Side-chain replacements in a minibinder against a gammaproteobacterial phosphoesterase

An arginine on a surface loop marks this site on a phosphoesterase from Gammaproteobacteria, alongside histidines, an aspartate and a leucine-bearing helix. The binder is a 68-residue miniprotein that faces the site with a helix and several strands. All structures and outcomes here are computed, and none rests on a binding measurement.

Target sequence, possibly one domain of the protein: MKHYQINNEQNFINLAIISDTHSYLDARILDVVERCDAVLHAGDIGDAQILNTLAEMGKTVIAVAGNNDLPQLWSAEQREIVQSLPQSVRITLPGGEIFAEHGHRLGGNPDHGALRDSHPNARIIVYGHTHKQVFDQHAEPWVLNPGAAGAIRTHGGPKCAVITADKDRWDIELFQFAEGQQQVA

Starting binder: MRRRFIARVRGDVLELFEIDESGNPVFIGRREAPSPEDARDDAELLREVLEFKARFAGNEVEFVIEIR

Structure prediction before any mutation:
Amino acid sequence: MKHYQINNEQNFINLAIISDTHSYLDARILDVVERCDAVLHAGDIGDAQILNTLAEMGKTVIAVAGNNDLPQLWSAEQREIVQSLPQSVRITLPGGEIFAEHGHRLGGNPDHGALRDSHPNARIIVYGHTHKQVFDQHAEPWVLNPGAAGAIRTHGGPKCAVITADKDRWDIELFQFAEGQQQVA
Amino acid sequence: MRRRFIARVRGDVLELFEIDESGNPVFIGRREAPSPEDARDDAELLREVLEFKARFAGNEVEFVIEIR
Repeated sequence: MKHYQINNEQNFINLAIISDTHSYLDARILDVVERCDAVLHAGDIGDAQILNTLAEMGKTVIAVAGNNDLPQLWSAEQREIVQSLPQSVRITLPGGEIFAEHGHRLGGNPDHGALRDSHPNARIIVYGHTHKQVFDQHAEPWVLNPGAAGAIRTHGGPKCAVITADKDRWDIELFQFAEGQQQVA
Repeated sequence: MRRRFIARVRGDVLELFEIDESGNPVFIGRREAPSPEDARDDAELLREVLEFKARFAGNEVEFVIEIR
């Protein structure tokens, strides 16, 4: 597990949450990320170009490995990047901590109660893998899946979330876009 | 530019191989899933992902899923 700390002089952070791009990141989600300070990718990235695009926008980029982020599937010059990806992260923001993992170990119907029991010090738990956007506020920690930000199994279109955090309050905004027009070769 | 893969699913376990230029399977990775159904679904998703990626690159891919 790797730890990150994100803060700024205003003690106020916008963190974009994306997942399951599988080598394609929707341009409307890039527009959301552009307005944020940092981005967390919850796994199944697919290609280092996804991470490079985010970094070239000047964002702090945090990512976990998904079950499909295998070194042999990435280009040879990019294999060290995928091999260096942590399996889980903790991110300290103003006012609390995020725990994030891809969540493929949890299967298609994750038990949010068990997740909460395993991470009692988190304010929000983030996972991906299922491609289904979920925001569960029934108990604390809150549990969030941003949905899929790419083109595969998006369940009606690409999705993401934004966490806005300061020392007193965290807010979550969910973004859902219409299924994009895909060019057929 | 054709790439060939085999995903072998045995119970909860998914193993992935790529066929090299000599026709030999080269082990790429192994996953344990929470259930046999999850392991099979992981294999199907990986096929979809690799086919999508190959189409964008103008390449061909063959992906075979073996159950047992």

Every replacement is in the binder. Each design is made from and compared with the baseline, the best design up to that point.

Design 1 combines p.Pro34Arg, p.Glu44Gln and p.Leu46Val. Loop residue Pro34 lies against target Arg105, Leu106 and Gly107; on the helix, Glu44 grazes target Arg153 and Leu46 meets target Asn68. The design is predicted to bind much more weakly. Arg34 hydrogen-bonds to the Leu106 backbone, but Val46 hardly reaches Asn68, and binder Asp38 loses its bond to the target Gly108 backbone. No single replacement can be blamed.

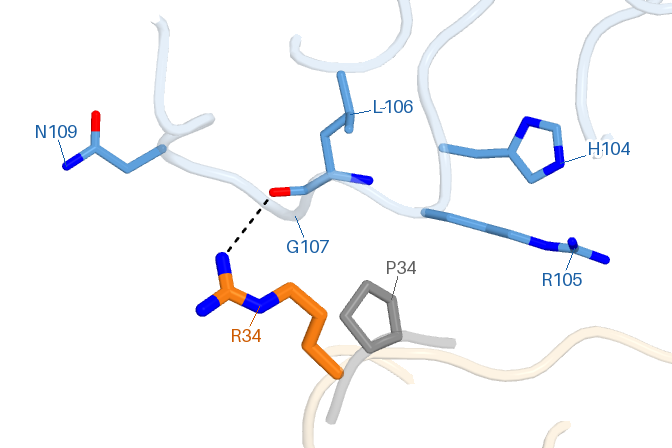
p.Pro34Arg near target Arg105, Leu106 and Gly107, with the old side chain gray, the new one orange and target residues blue. Throughout, dashed lines are the polar contacts of just the one model drawn; the discussion ignores those that don't recur across predictions.

Design 2 carries p.Val49Asn, at a helix position resting against target His22 and Ile152. It is expected to be a weaker binder. Asn49 keeps His22 and hydrogen-bonds to target Ser23 but leaves Ile152. The new bond probably does not repay placing an amide in a partly nonpolar setting.

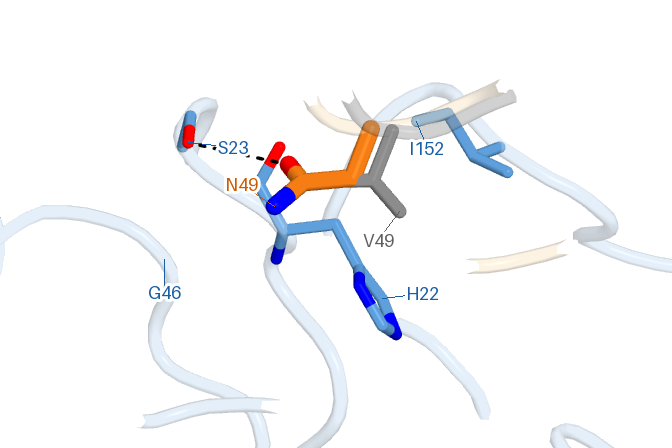
p.Val49Asn with target His22, Ser23 and Ile152.

In design 3, p.Leu45His alters a helix residue that contacts target His22 and Arg153. Predicted binding is about the same, and the baseline stays. His45 keeps both partners and hydrogen-bonds to target His22 and His131, a gain perhaps offset by the cost of stripping water from its ring.

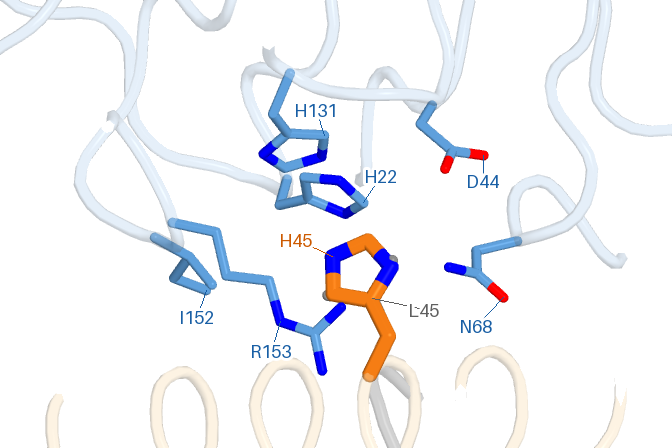
p.Leu45His with target His22, His131 and Arg153.

Design 4 applies p.Asp41Gly to a helix residue that forms a salt bridge with target Arg153. It is inferior by the score. Gly41 scarcely meets the arginine, so the lost charge pair is the likely cause, although glycine also tends to destabilize helices.

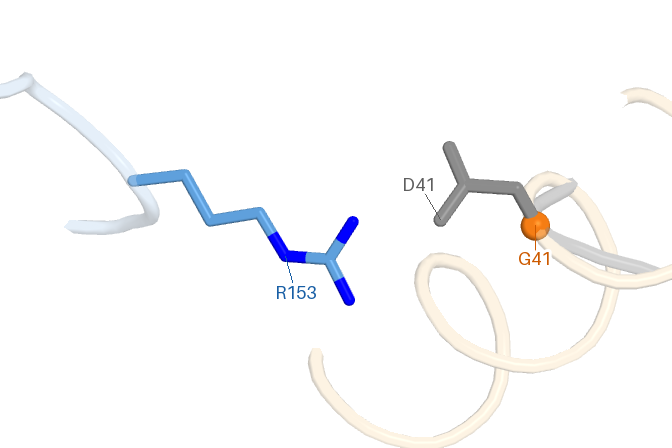
p.Asp41Gly beside target Arg153.

Design 5 brings together p.Arg31Ile, p.Asp42Met and p.Glu48Ala. Strand residue Arg31 hydrogen-bonds to the target Asn67 backbone, Asp42 brushes target Asn67 and His129, and Glu48 forms a salt bridge with target Arg153. Much weaker binding is predicted. Ile31 rests on Asn67 and Met42 on His129, but the hydrogen bond and salt bridge disappear and the binder shifts position. Together these polar links may help hold it in place.

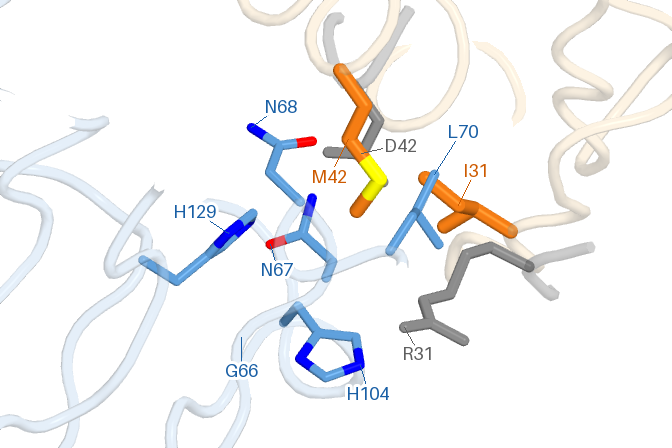
p.Arg31Ile and p.Asp42Met near target Asn67, Asn68 and His129.

Design 6 contains p.Arg3His, p.Asp41Gln and p.Leu45Glu. Loop residue Arg3 hydrogen-bonds to the target Gln72 backbone, while Asp41 and Leu45 both engage target Arg153. This combination is expected to be a weaker binder. His3 and Gln41 make no lasting contact. Glu45 pairs with Arg153 and bonds to target Asn68 and His131, yet sits near target Asp20 and Asp44, where repulsion may add to the losses.

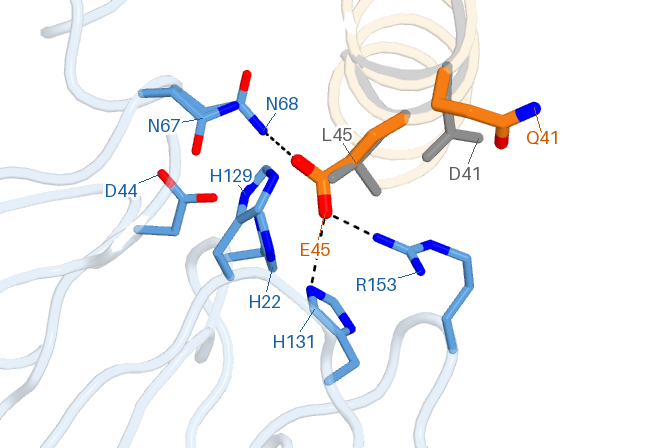
p.Leu45Glu and p.Asp41Gln with target Asp44, Asn68, His131 and Arg153.

Design 7 joins p.Phe5Met, p.Leu45Met and p.Leu50Tyr. Phe5, on a strand, and Leu50, on the helix, both press against target Leu73; Leu45 meets target His22 and Arg153. By the score, the design is far inferior. Met45 keeps the leucine's partners, but Met5 leaves Leu73 and Tyr50 only skims it. Loosening this hydrophobic cluster is a plausible cause.

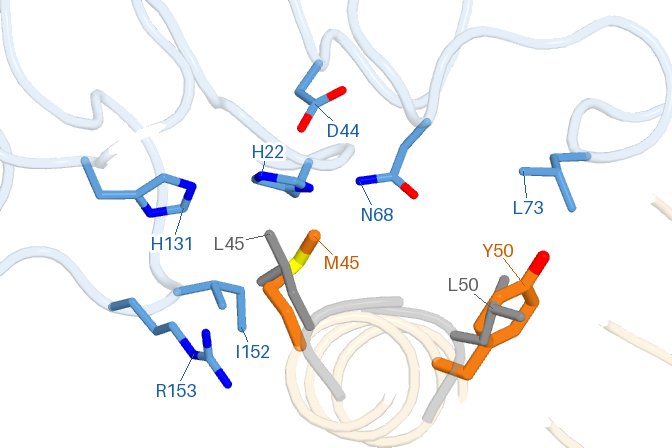
p.Leu45Met and p.Leu50Tyr with target His22, Leu73 and Arg153.

Design 8 introduces p.Phe56Leu at a helix position that lightly touches target Tyr24. It is predicted to bind more tightly and becomes the baseline. Leu56 only grazes target Ser23, while binder Lys53 gains contact with that serine and binder Leu45 loses target His22. The smaller side chain may let the helix settle, but the contacts give no clear explanation.

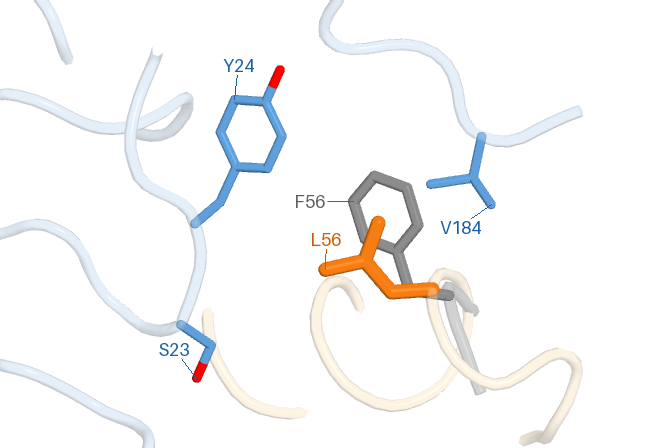
p.Phe56Leu near target Ser23, Tyr24 and Val184.

In design 9, p.Glu48Tyr replaces a helix glutamate paired with target Arg153. Weaker binding is predicted. Tyr48 lies against the arginine, but a neutral ring apparently cannot make up for the salt bridge.

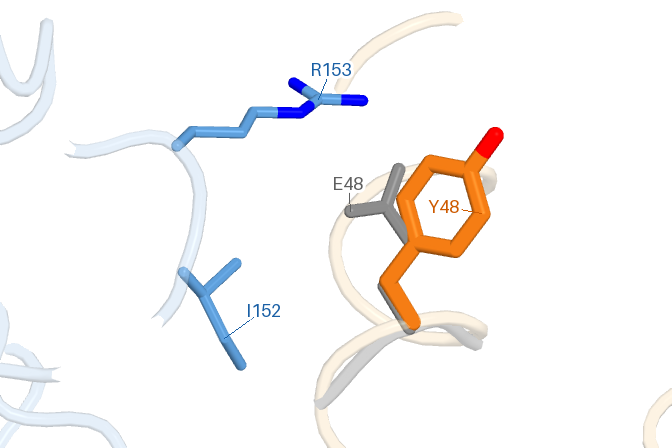
p.Glu48Tyr with target Ile152 and Arg153.

Design 10 combines p.Arg10Thr, p.Leu45His and p.Val49Ile. Strand residue Arg10 has no stable target contact, Leu45 meets target Arg153, and Val49 meets target His22 and Ile152. The design is expected to be a stronger binder, and all three replacements carry forward. Thr10 stays clear of the target, His45 keeps Arg153, and Ile49 retains His22 while trading Ile152 for target Asn68. Since p.Leu45His alone made little difference earlier, a better fit at position 49 is a candidate explanation, though it is not isolated.

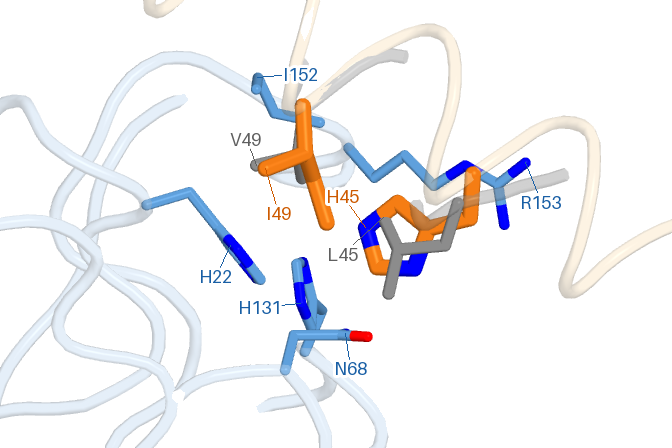
p.Leu45His and p.Val49Ile with target His22, Asn68, Ile152 and Arg153.

Design 11 carries p.Leu56Ser, where the leucine now sits against target Ser23. It is inferior by the score. Ser56 has no persistent contact. With the phenylalanine result, this suggests that the position suits a nonpolar side chain of intermediate size.

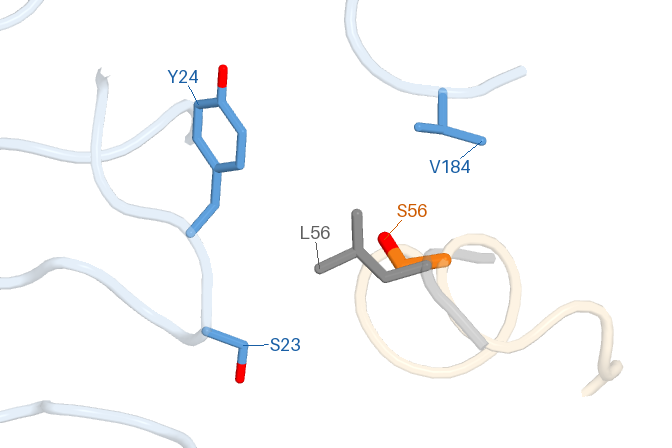
p.Leu56Ser near target Ser23, Tyr24 and Val184.

Design 12 makes p.Asp12Asn in a loop position without stable target contact. Predicted binding is essentially unchanged, and the baseline stays. Asn12 is equally detached, which probably explains why losing the charge matters little.

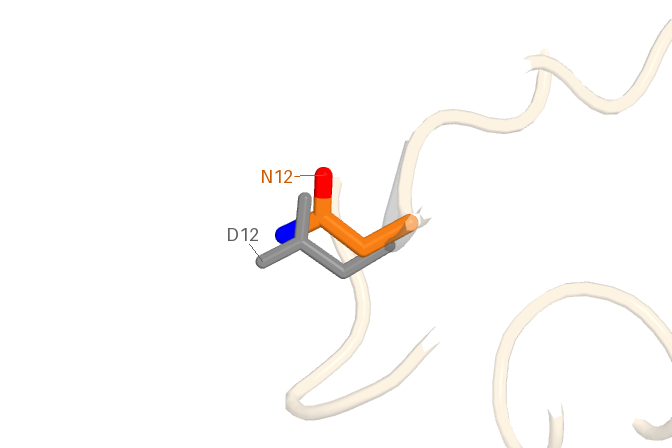
p.Asp12Asn, with no target residue close enough to draw.

In design 13, p.Phe52Trp enlarges a helix residue nestled against target Tyr24, Ala151 and Ile152. The design is predicted to bind more weakly. Trp52 keeps these partners and adds target Val184, but binder Lys53 loses its salt bridge to target Asp47. The larger ring may displace its neighbor.

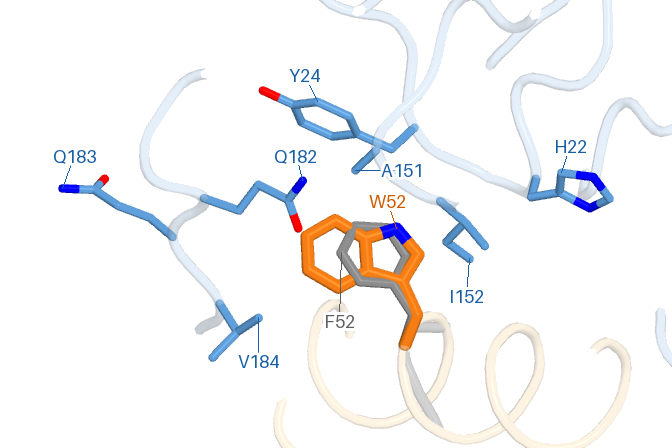
p.Phe52Trp with target Tyr24, Ala151, Ile152 and Val184.

Design 14 applies p.Lys53Tyr. This helix lysine contacts target Ser23, pairs with target Asp47 and hydrogen-bonds to the backbone of target Gly46 and Leu73. A much weaker binder is expected. Tyr53 keeps only Ser23, and binder Leu50 and Leu56 lose their contacts with target Leu73 and Ser23, respectively. A bulky neutral ring seems ill suited to oxygens arranged around a positive charge.

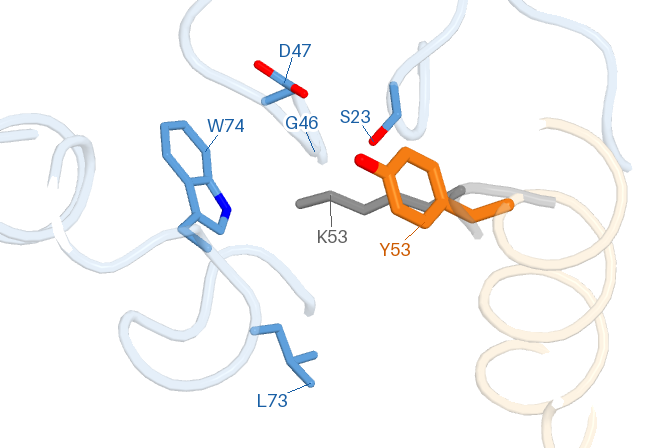
p.Lys53Tyr with target Ser23, Gly46, Asp47 and Leu73.

Design 15 groups p.Arg3Leu, p.Glu48His and p.Phe52Ala. Arg3 bonds to the target Gln72 backbone, Glu48 pairs with target Arg153, and Phe52 covers target Tyr24, Ala151 and Ile152. The result is far inferior by the score. The binder cannot be placed reliably, so its new contacts are unknown. Removing polar and hydrophobic anchors together may be responsible.

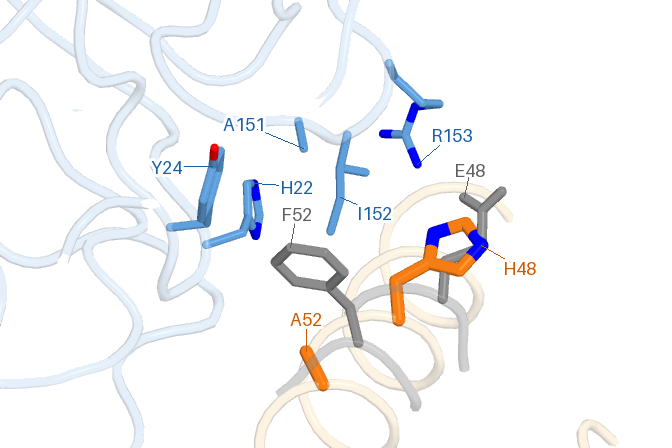
p.Phe52Ala and p.Glu48His near target Tyr24, Ala151, Ile152 and Arg153.

Design 16 carries p.Lys53Arg, at the lysine linked to target Ser23, Gly46, Asp47 and Leu73. It is predicted to bind more weakly. Arg53 retains Ser23 and the Leu73 backbone bond but loses Gly46 and Asp47. Positive charge alone appears insufficient; lysine's compact tip probably fits where the broad guanidinium group does not.

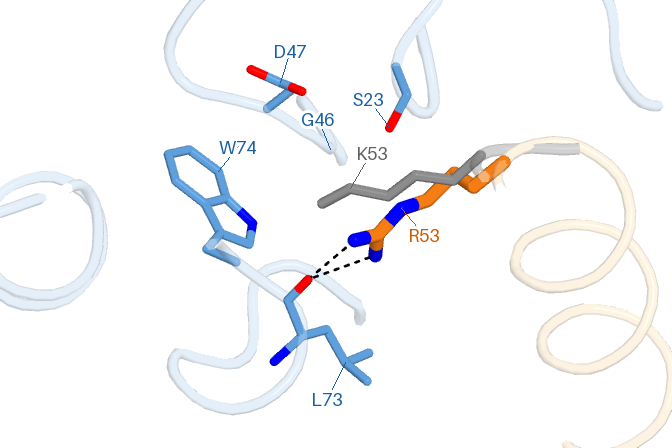
p.Lys53Arg with target Ser23, Gly46, Asp47 and Leu73.

Design 17 introduces p.Gly29Asp at a strand position with no lasting target contact. It is superior by the score and becomes the baseline. Asp29 rests against target Leu70 without forming a salt bridge. The benefit may come from the added contact surface, or from a stiffer strand once glycine is gone.

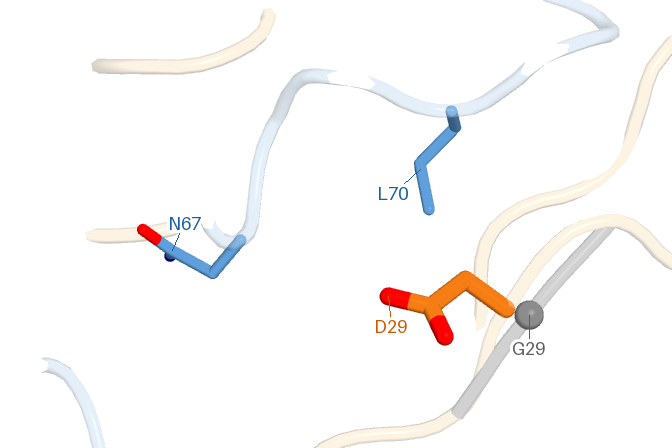
p.Gly29Asp near target Asn67 and Leu70.

In design 18, p.Arg40Glu reverses the charge of a helix residue that has no stable target contact. Binding is expected to be about the same, and the baseline stays. Glu40 also stays clear of the target, which likely accounts for the indifference.

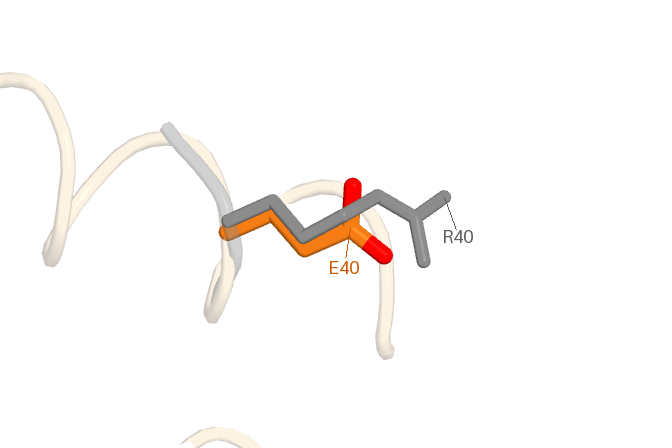
p.Arg40Glu, with no target residue close enough to draw.

The best design overall is design 17, which carries p.Arg10Thr, p.Gly29Asp, p.Leu45His, p.Val49Ile and p.Phe56Leu. It is predicted to bind much more tightly than the starting binder, and its interface is modelled with confidence.

Final binder: MRRRFIARVTGDVLELFEIDESGNPVFIDRREAPSPEDARDDAEHLREILEFKARLAGNEVEFVIEIR

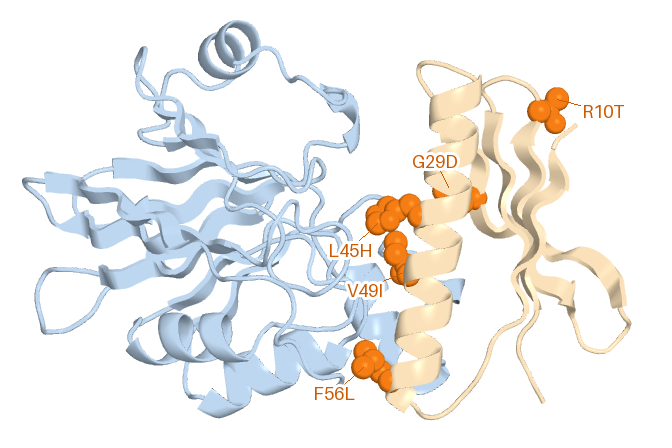
The whole final complex, with the target pale blue, the binder pale orange and side chains that differ from the start as orange spheres.

Against this target, the predictions favor a helix with well-placed charges: Asp41 and Glu48 to pair with target Arg153, and Lys53 to reach target Asp47 and the nearby backbone oxygens. They also favor nonpolar side chains of fitting size: Ile or Val at binder position 49 against target His22, Phe at 52 against target Tyr24, Ala151 and Ile152, and Leu at 56 by target Ser23. Binder position 45 accepts Leu or His, and Asp at 29 extends the interface to target Leu70.

With less certainty, since they change only in combinations or not at all, the predictions favor keeping binder Phe5, Leu16 and Leu50 around target Leu73, and binder Arg3 and Arg31 for backbone bonds to target Gln72 and Asn67. Binder positions 12 and 40 tolerate the charge changes tried. The changes to avoid are removing either acid facing Arg153, replacing Lys53 even with arginine, enlarging Phe52 to tryptophan, and putting small polar side chains at 49 or 56.